The target is a response regulator from Gammaproteobacteria, possibly a single domain of it.

Target sequence: MKRSAKVSAVMHKLLIEKEMDGFSVIELRDASISISNDHTEPDEARKIVYRQILRFIKNDWLRSEGTGQKKRYFQTDLFKTLQVAPKPEAVEIEISSMTDYSILRRERSQYKGELEIVLGEIEEYQSLNHRFPELKVKLTPFLEQAKERSAHLLGKVNVLTNVLKTLSEGKTTC

Starting minibinder sequence: SGMNAQALALTVALLELVYNPEPSTVAEIRRELQQLEDILDRMYREYGDDPIMQFFYRLFRRYHDKARRRFEAQQ

Structure prediction before any mutation:
């Protein structure tokens, strides 16, 4: 009887379905983010995939070549002959009946990031006005535009927050 | 949503106070900084579970700490 193994759904998708081989930690991290909607920060995602790589190395399912930034990981012959099944996780049954609104959370996160950038612009314009008062007349239109953009971005964040809150409350009333 | 608009306005007001204080004494500026902090702290105590309020609290605290150090170094 040939050996069989169960692996995380993420590793199954990346190594079996996408057939990734000869990859770096960064490449595996970026691929894992692209198939996940958990909005995991890059450092967290890197730690998660690195633990999986170490587990796979311990089981002789991956081997490494190189050092440092050039280190790459390859599927072993043992792994390629295994009957690999994903661990049971939430299975996507039908998108039309179980709509996933993760894109709205991602858009809200993007607008919050843009808002932080615009607040930094406002700070810099005000710093320049203080250090170079002769520029104030020229910079005031830009400062006002940045304030206006900050209010616009907050409006988008508020709407997405209200929508996501409504969707969550609708689910919990059952 | 009204609370989040107030948090934005407080943050913008803080930045304006720090870099464009009207003809005010350092004591008056310090008093205004404390008033802005007290308002935001009260809002955070009441609405701190809101992730947008958490976002503004973090940004406000960063700017406020920088402002306090700037004016204390002038004393």
């Amino acid at each position: 009887m040939k050996r069989s193994a169960k692996v995380s759904a993420v590793m199954h998708k990346l190594l079996i379905e996408k057939e990734m081989d000869g990859f770096s930690v960064i490449e595996l991290r970026d691929a894992s983010i692209s198939i996940s909607n958990d909005h995991t920060e890059p450092d967290e995602a890197r730690k998660i995939v690195y633990r999986q790589i170490l587990r796979f190395i311990k089981n002789d399912w991956l081997r490494s070549e190189g050092t440092g930034q050039k280190k790459r990981y390859f599927q072993t012959d043992l792994f390629k002959t295994l009957q690999v099944a994903p661990k049971p996780e939430a299975v996507e049954i039908e998108i039309s009946s179980m709509t996933d609104y993760s894109i709205l959370r991602r858009e809200r996160s993007q607008y919050k990031g843009e808002l932080e950038i615009v607040l930094g612009e406002i700070e810099e314009y005000q710093s320049l006005n203080h250090r170079f008062p002769e520029l104030k007349v020229k910079l005031t239109p830009f400062l006002e535009q940045a304030k206006e953009r900050s209010a616009h971005l907050l409006g988008k964040v508020n709407v997405l927050t209200n929508v996501l809150k409504t969707l969550s409350e609708g689910k919990t009333t059952c | 949503s009204g609370m989040n608009a107030q948090a934005l306005a407080l943050t913008v007001a803080l930045l304006e106070l720090v870099y464009n204080p009207e003809p005010s004494t350092v004591a008056e500026i310090r008093r205004e900084l404390q008033q802005l902090e007290d308002i935001l702290d009260r809002m955070y105590r009441e609405y701190g579970d809101d992730p947008i309020m958490q976002f503004f609290y973090r940004l406000f605290r960063r700017y406020h700490d920088k402002a306090r150090r700037r004016f204390e170094a002038q004393q």

None of these binders was made or tested, so every structure and every effect on binding is a prediction.

## R58F

The starting design has no reliable placement on the target. What happens when R58F puts an aromatic ring in the binder's third helix?

Computed binding stays about the same, and the variant is not kept. It has no reliable placement either, so there are no contacts to interpret.

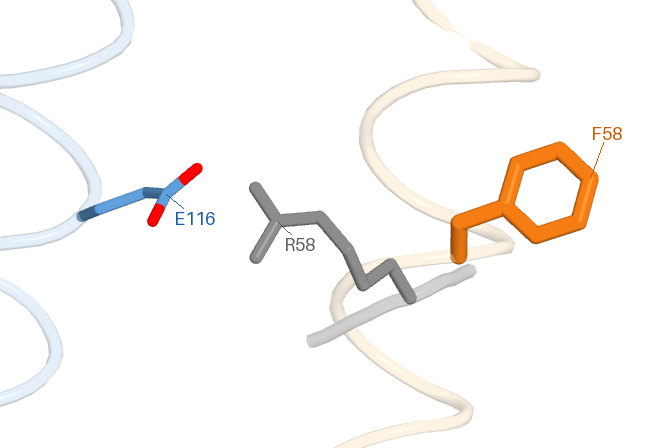
R58F near target E116, with the old side chain in gray, the new one in orange and the target's residues in blue. Here and below, any dashes link polar atoms that lie close in one sampled model; only those that persist from model to model count as bonds in the text.

## N20D/I52K

What about adding charges with N20D/I52K, an acid in a binder loop and a base in helix 3?

This variant ranks lower than the start. It still finds no definite position, and neither mutation can be singled out.

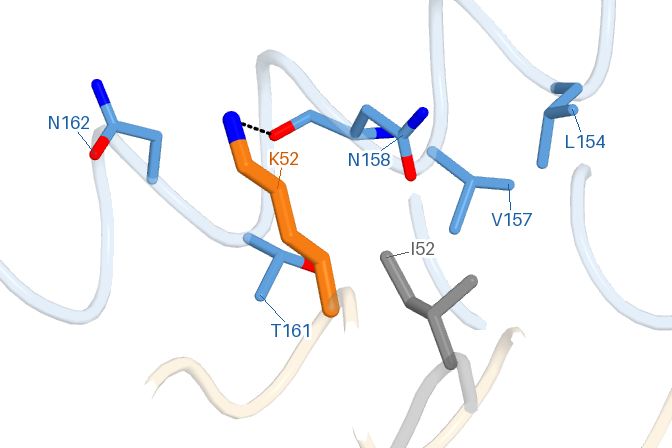
I52K with target L154, V157, N158 and T161.

## Y19E

What does Y19E do, exchanging a ring in the binder's first helix for a flexible acid?

Computed binding goes up sharply, and this becomes the working design. The binder now has a defined position, with E19 lying against target Q126 and hydrogen bonding through its backbone to target H130. E19 forms no salt bridge, so charge pairing does not readily explain the gain.

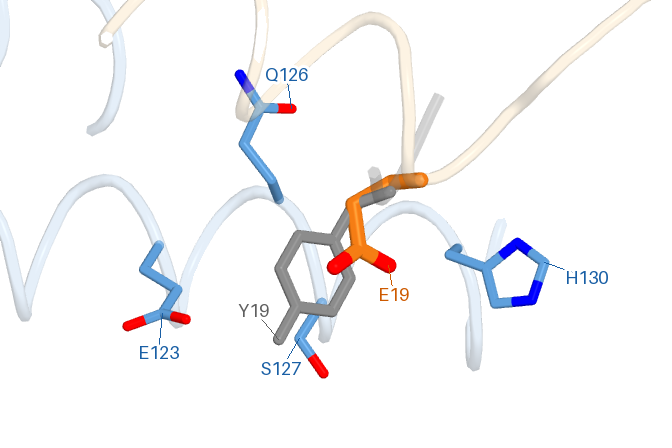
Y19E beside target E123, Q126, S127 and H130.

## D50Y/K66V

The binder's loop residue D50 forms a salt bridge with target K165, and K66 in helix 3 forms one with target E123. How does D50Y/K66V fare?

It is a much poorer predicted binder. Y50 has no stable partner, and V66 only grazes E123. Losing the charge pairs is the likely cause, though their shares cannot be separated.

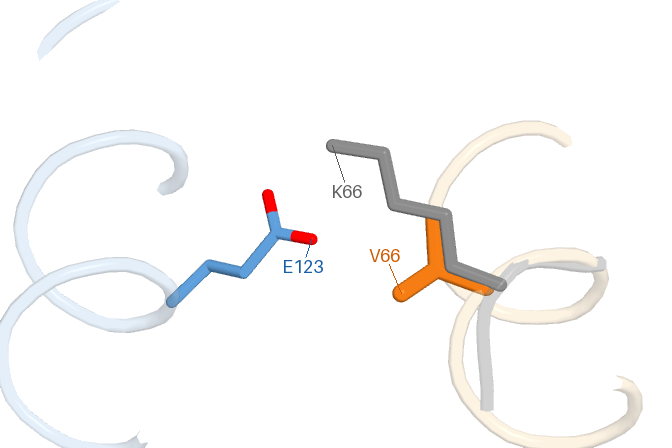
K66V beside target E123, with the earlier binder laid onto the new pose.

## F55W

F55, in binder helix 3, rests against target K112 and E116. What comes of enlarging its ring with F55W?

The mutation is expected to hurt. W55 keeps K112 but loses E116, and a new salt bridge from binder R70 to target E123 does not compensate. The larger ring may sit less well in this version of the binder.

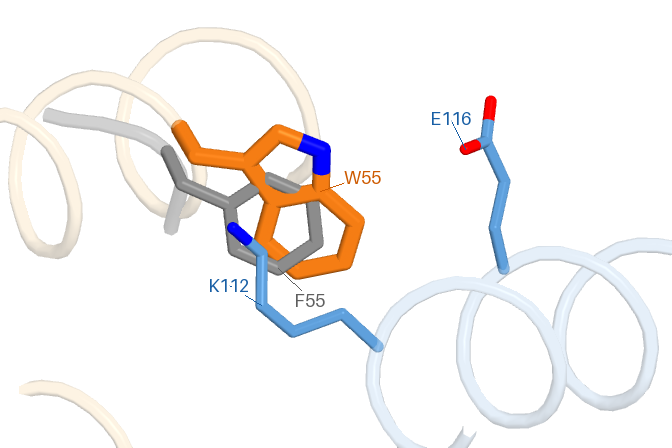
F55W with target K112 and E116.

## A5E/E19L/L59M

In helix 1, binder A5 brushes target L154 and E19 meets target Q126 and H130. In helix 3, L59 lies against target L115, E116 and L119. Where does A5E/E19L/L59M rank?

It ranks far lower, with no dependable placement. An acid beside a leucine, or a leucine among polar residues, could each be responsible.

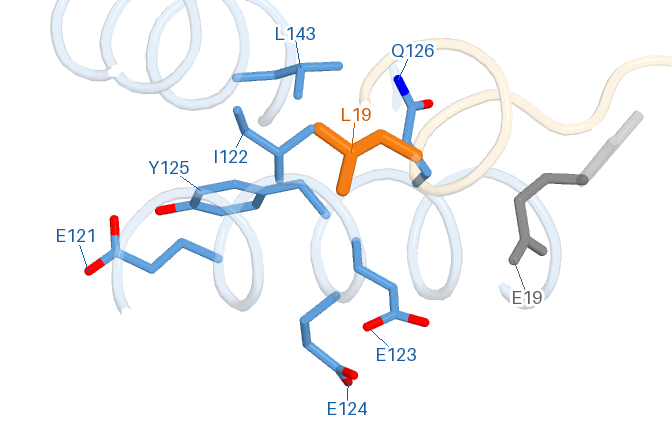
E19L near target I122, E123 and Q126, with the variant laid onto the earlier pose.

## V12I/F55L

V12 in binder helix 1 touches target K147, while F55 spans target K112 and E116. V12I/F55L keeps both hydrophobic, so does shape matter?

Computed binding drops steeply, and the binder's position becomes uncertain. Hydrophobicity alone seems insufficient at one or both sites.

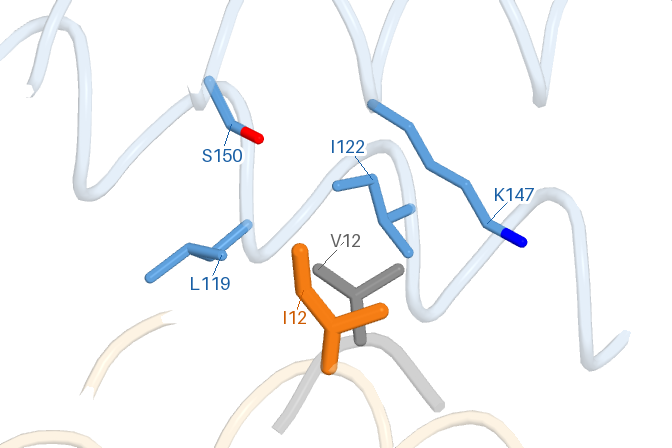
V12I among target L119, I122, K147 and S150.

## I52E

Binder I52 sits against target R108 and T161. What if I52E makes it acidic?

The rank hardly moves, and the working design keeps I52. E52 retains both contacts and adds salt bridges to target R108 and K112, while binder R70 pairs with target E123. The cost of taking these charges out of water may offset their attraction.

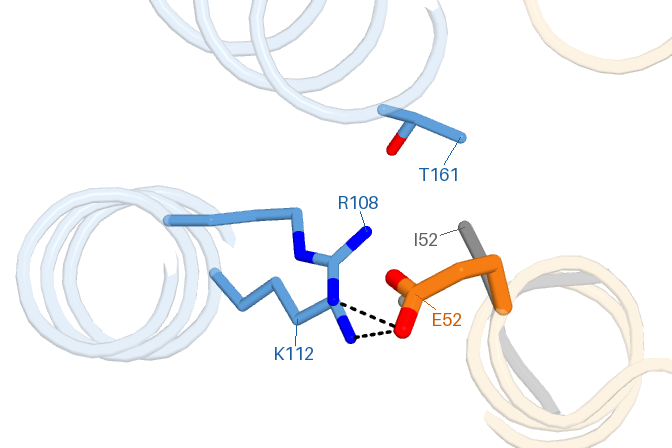
I52E with target R108, K112 and T161, the earlier binder laid onto the new pose.

## G48P

G48 lies in a binder loop and makes no lasting contact with the target. Does G48P make a difference?

The variant is a far poorer predicted binder, without a settled position. Proline restricts the backbone and might shift the neighbouring helix, but the contacts offer no explanation.

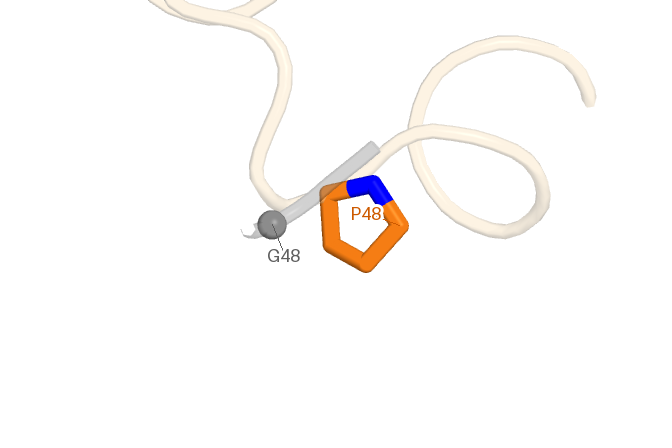
G48P, with no target residue close enough to be drawn.

## A5F/N20D/F60M

Binder A5 skims target L154, N20 hydrogen bonds to target H130, and F60 in helix 3 just reaches target L119. What follows from A5F/N20D/F60M?

Computed binding goes far down, and no clear placement remains. Crowding at position 5 or a disturbed hydrogen bond at 20 is plausible, but neither is isolated.

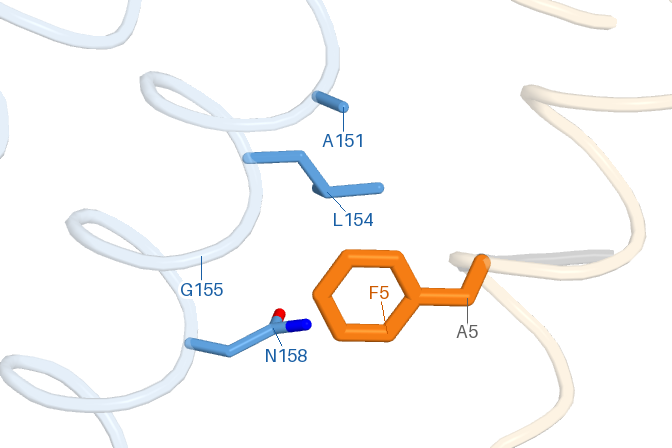
A5F near target A151, L154, G155 and N158.

## F55N

The target neighbours of binder F55, K112 and E116, are both charged. How do they take to the small polar side chain of F55N?

The mutation is expected to hurt badly. N55 scarcely reaches K112. Binder E19, M53 and F56 gain contacts, but binder N4, I52 and L59 lose theirs with target N158, T161 and L115, respectively. The ring probably covers the carbon stems of the charged side chains, which asparagine is too small to do.

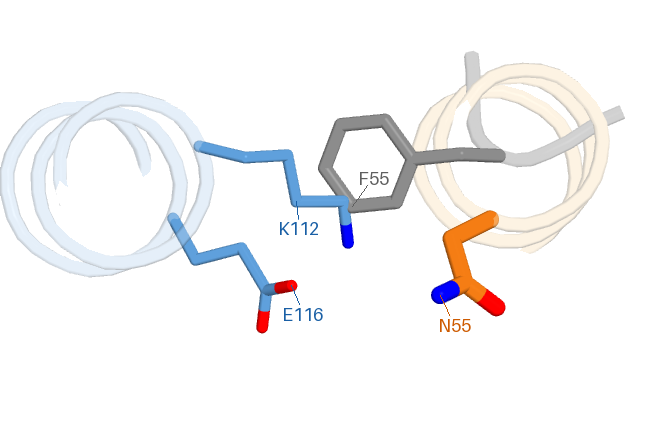
F55N with target K112 and E116.

## E16T/Y63Q/K66E

E16 in binder helix 1 touches target Q126 and pairs with target K147. Y63 in helix 3 lies on target L119 and E123 and hydrogen bonds to the backbone of target G120, while binder K66 pairs with E123. What does E16T/Y63Q/K66E bring?

It ranks much lower and cannot be placed with confidence. Likely contributors are the missing ring and repulsion between the new E66 and target E123.

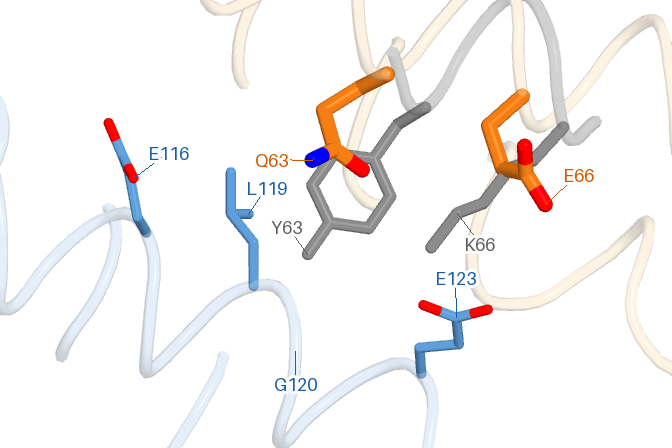
Y63Q and K66E with target E116, L119, G120 and E123.

## G48P/I52E/F55W

Binder G48 has no steady partner, I52 meets target R108 and T161, and F55 meets target K112 and E116. Having seen each mutation alone, what would you expect of G48P/I52E/F55W?

Together they give a better predicted binder, and all three enter the working design. P48 still has no steady contact. E52 adds salt bridges to R108 and K112, and W55 now touches both K112 and E116. Binder R70 pairs with target E123, while L59 loses its packing with target E116, and Y63 with E123.

Singly, these mutations were neutral or harmful, so their effects do not simply add. Perhaps E52 holds K112 where the larger ring can use it, though the contacts do not explain why proline is now tolerated.

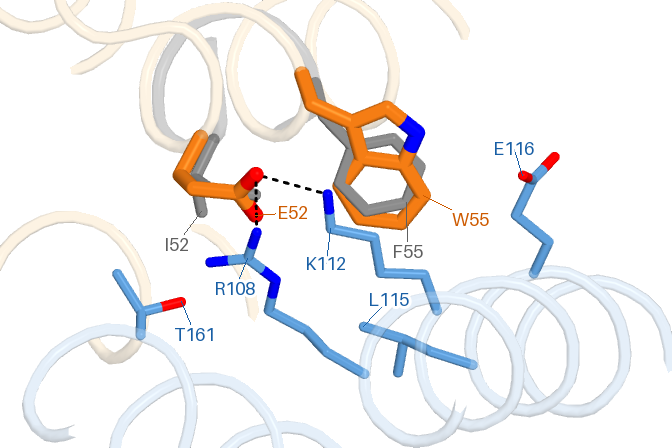
I52E and F55W with target R108, K112, L115, E116 and T161.

## E52Y

Binder E52 now pairs with target R108 and K112 and touches target T161. How does a ring compare, in E52Y?

Computed binding falls a long way. Y52 keeps only T161. Since isoleucine earlier did about as well as glutamate, losing the packing against R108 may matter alongside losing the charge.

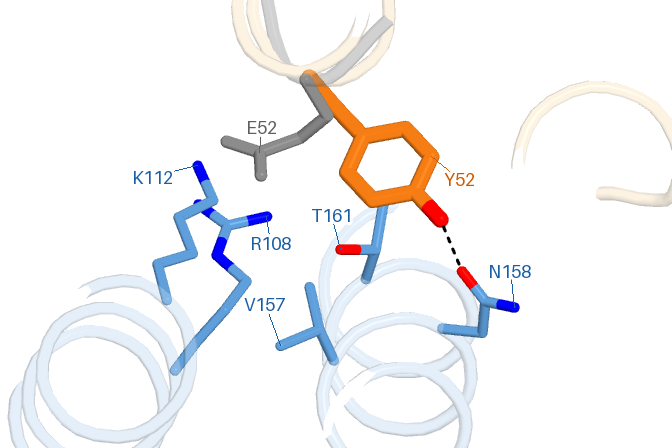
E52Y near target R108, K112 and T161.

## V12A/E19R

Binder V12 contacts target K147, and E19 now lies along target Q126, S127 and H130. What happens when V12A/E19R trims one and reverses the charge of the other?

The variant ranks far lower and loses its defined position. Reduced packing at 12 or a poorly accommodated arginine at 19 could account for it.

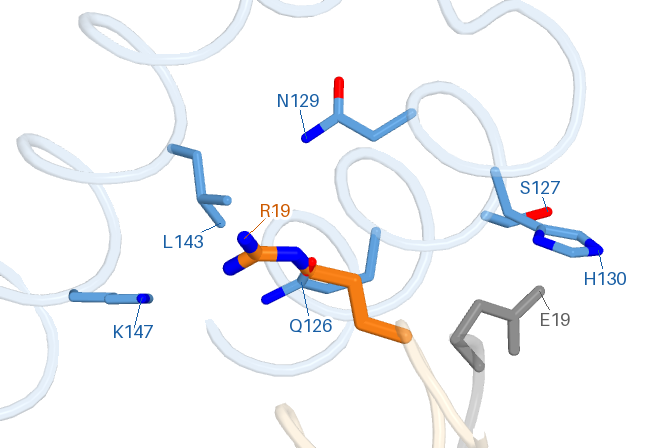
E19R near target Q126, S127 and H130, with the variant laid onto the earlier pose.

## E16D/E19Y

Binder E16 touches target Q126 and pairs with target K147, beside E19 on target Q126, S127 and H130. E16D/E19Y shortens the first and restores the starting tyrosine at the second. Which way does it go?

Computed binding goes up, making this the working design. D16 gives up the salt bridge and hydrogen bonds to Q126. Y19 keeps the contacts of E19 and also reaches target E123. Binder N20 gains a hydrogen bond to target K136, and Y63 regains E123 as R70 loses its salt bridge there.

Tyrosine ranked far below glutamate at the start, so its value probably depends on D16 or the other mutations acquired since.

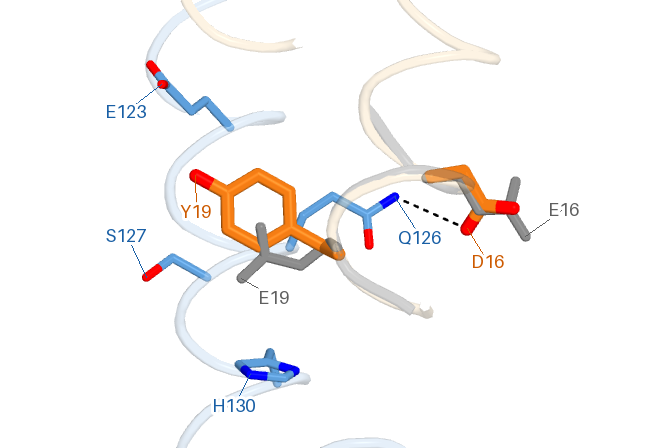
E16D and E19Y with target E123, Q126, S127 and H130, the earlier binder laid onto the new pose.

## A5S/Y19L

Binder A5 lightly touches target L154, and Y19 covers target E123, Q126 and S127. What is the effect of A5S/Y19L?

The pair is expected to hurt greatly, leaving no trustworthy placement. Both variants with L19 fare badly, suggesting that leucine is ill suited to this polar patch, but both also change A5.

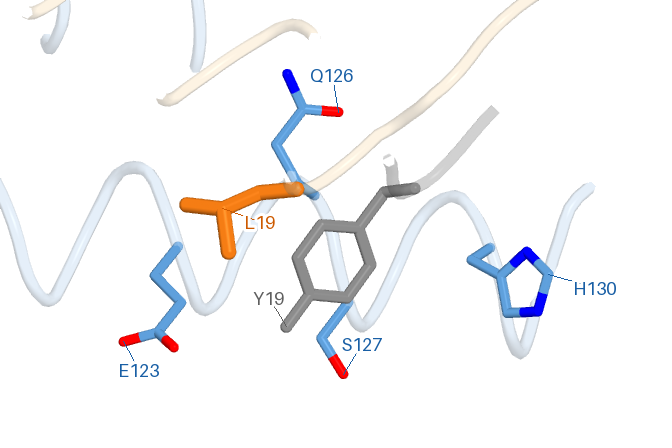
Y19L with target E123, Q126, S127 and H130, the variant laid onto the earlier pose.

## L8I/L59F/R70K

L8 in binder helix 1 rests on target S150 and L154. In helix 3, L59 meets target L115 and L119, and R70 grazes target H130. How does L8I/L59F/R70K compare?

It is a much poorer predicted binder. I8 trades S150 for L119, F59 adds target E116, and K70 has no lasting contact. Binder N20 switches from target K136 to Q126, and Y63 loses its packing with target E123. The reshaped hydrophobic side chains may displace the binder, though no mutation is isolated.

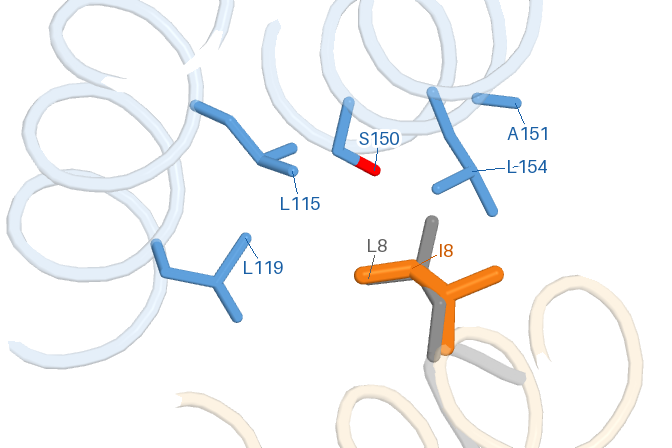
L8I among target L115, L119, S150 and L154.

## What the target wants

The best design overall carries E16D/G48P/I52E/F55W and ranks far above the start, with a confidently predicted interface.

Final sequence: SGMNAQALALTVALLDLVYNPEPSTVAEIRRELQQLEDILDRMYREYPDDPEMQWFYRLFRRYHDKARRRFEAQQ

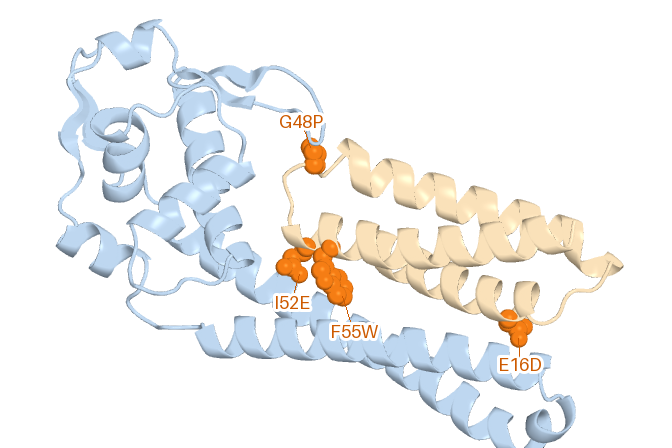
The final complex, with the target in pale blue, the binder in pale orange and side chains that differ from the start as orange spheres.

The predictions favor a hydrophobic centre, with binder L8, F56 and L59 against target L115, L119, L154 and V157. Beside it they favor an aromatic ring at 55 across target K112, L115 and E116, with tryptophan preferred only in the company of P48 and E52. Binder Y63 both packs and hydrogen bonds to the target backbone, while V12 and L15 rest on target K147 and E123, respectively.

Around this centre, the predictions favor matched polar groups: an acid at binder 52 facing target R108 and K112, a base at 66 facing target E123, and hydrogen bonds from binder N4, D16 and N20 to target N158, Q126 and K136. Position 19 takes glutamate or tyrosine, depending on the rest of the binder.

They disfavor a small polar residue at 55 and tyrosine at 52. Less certainly, because other mutations came along, they also disfavor leucine or arginine at 19 and replacing A5, V12 or K66. Extra salt bridges do not guarantee better computed binding, and a mutation that ranks lower alone can still belong to a combination that ranks higher.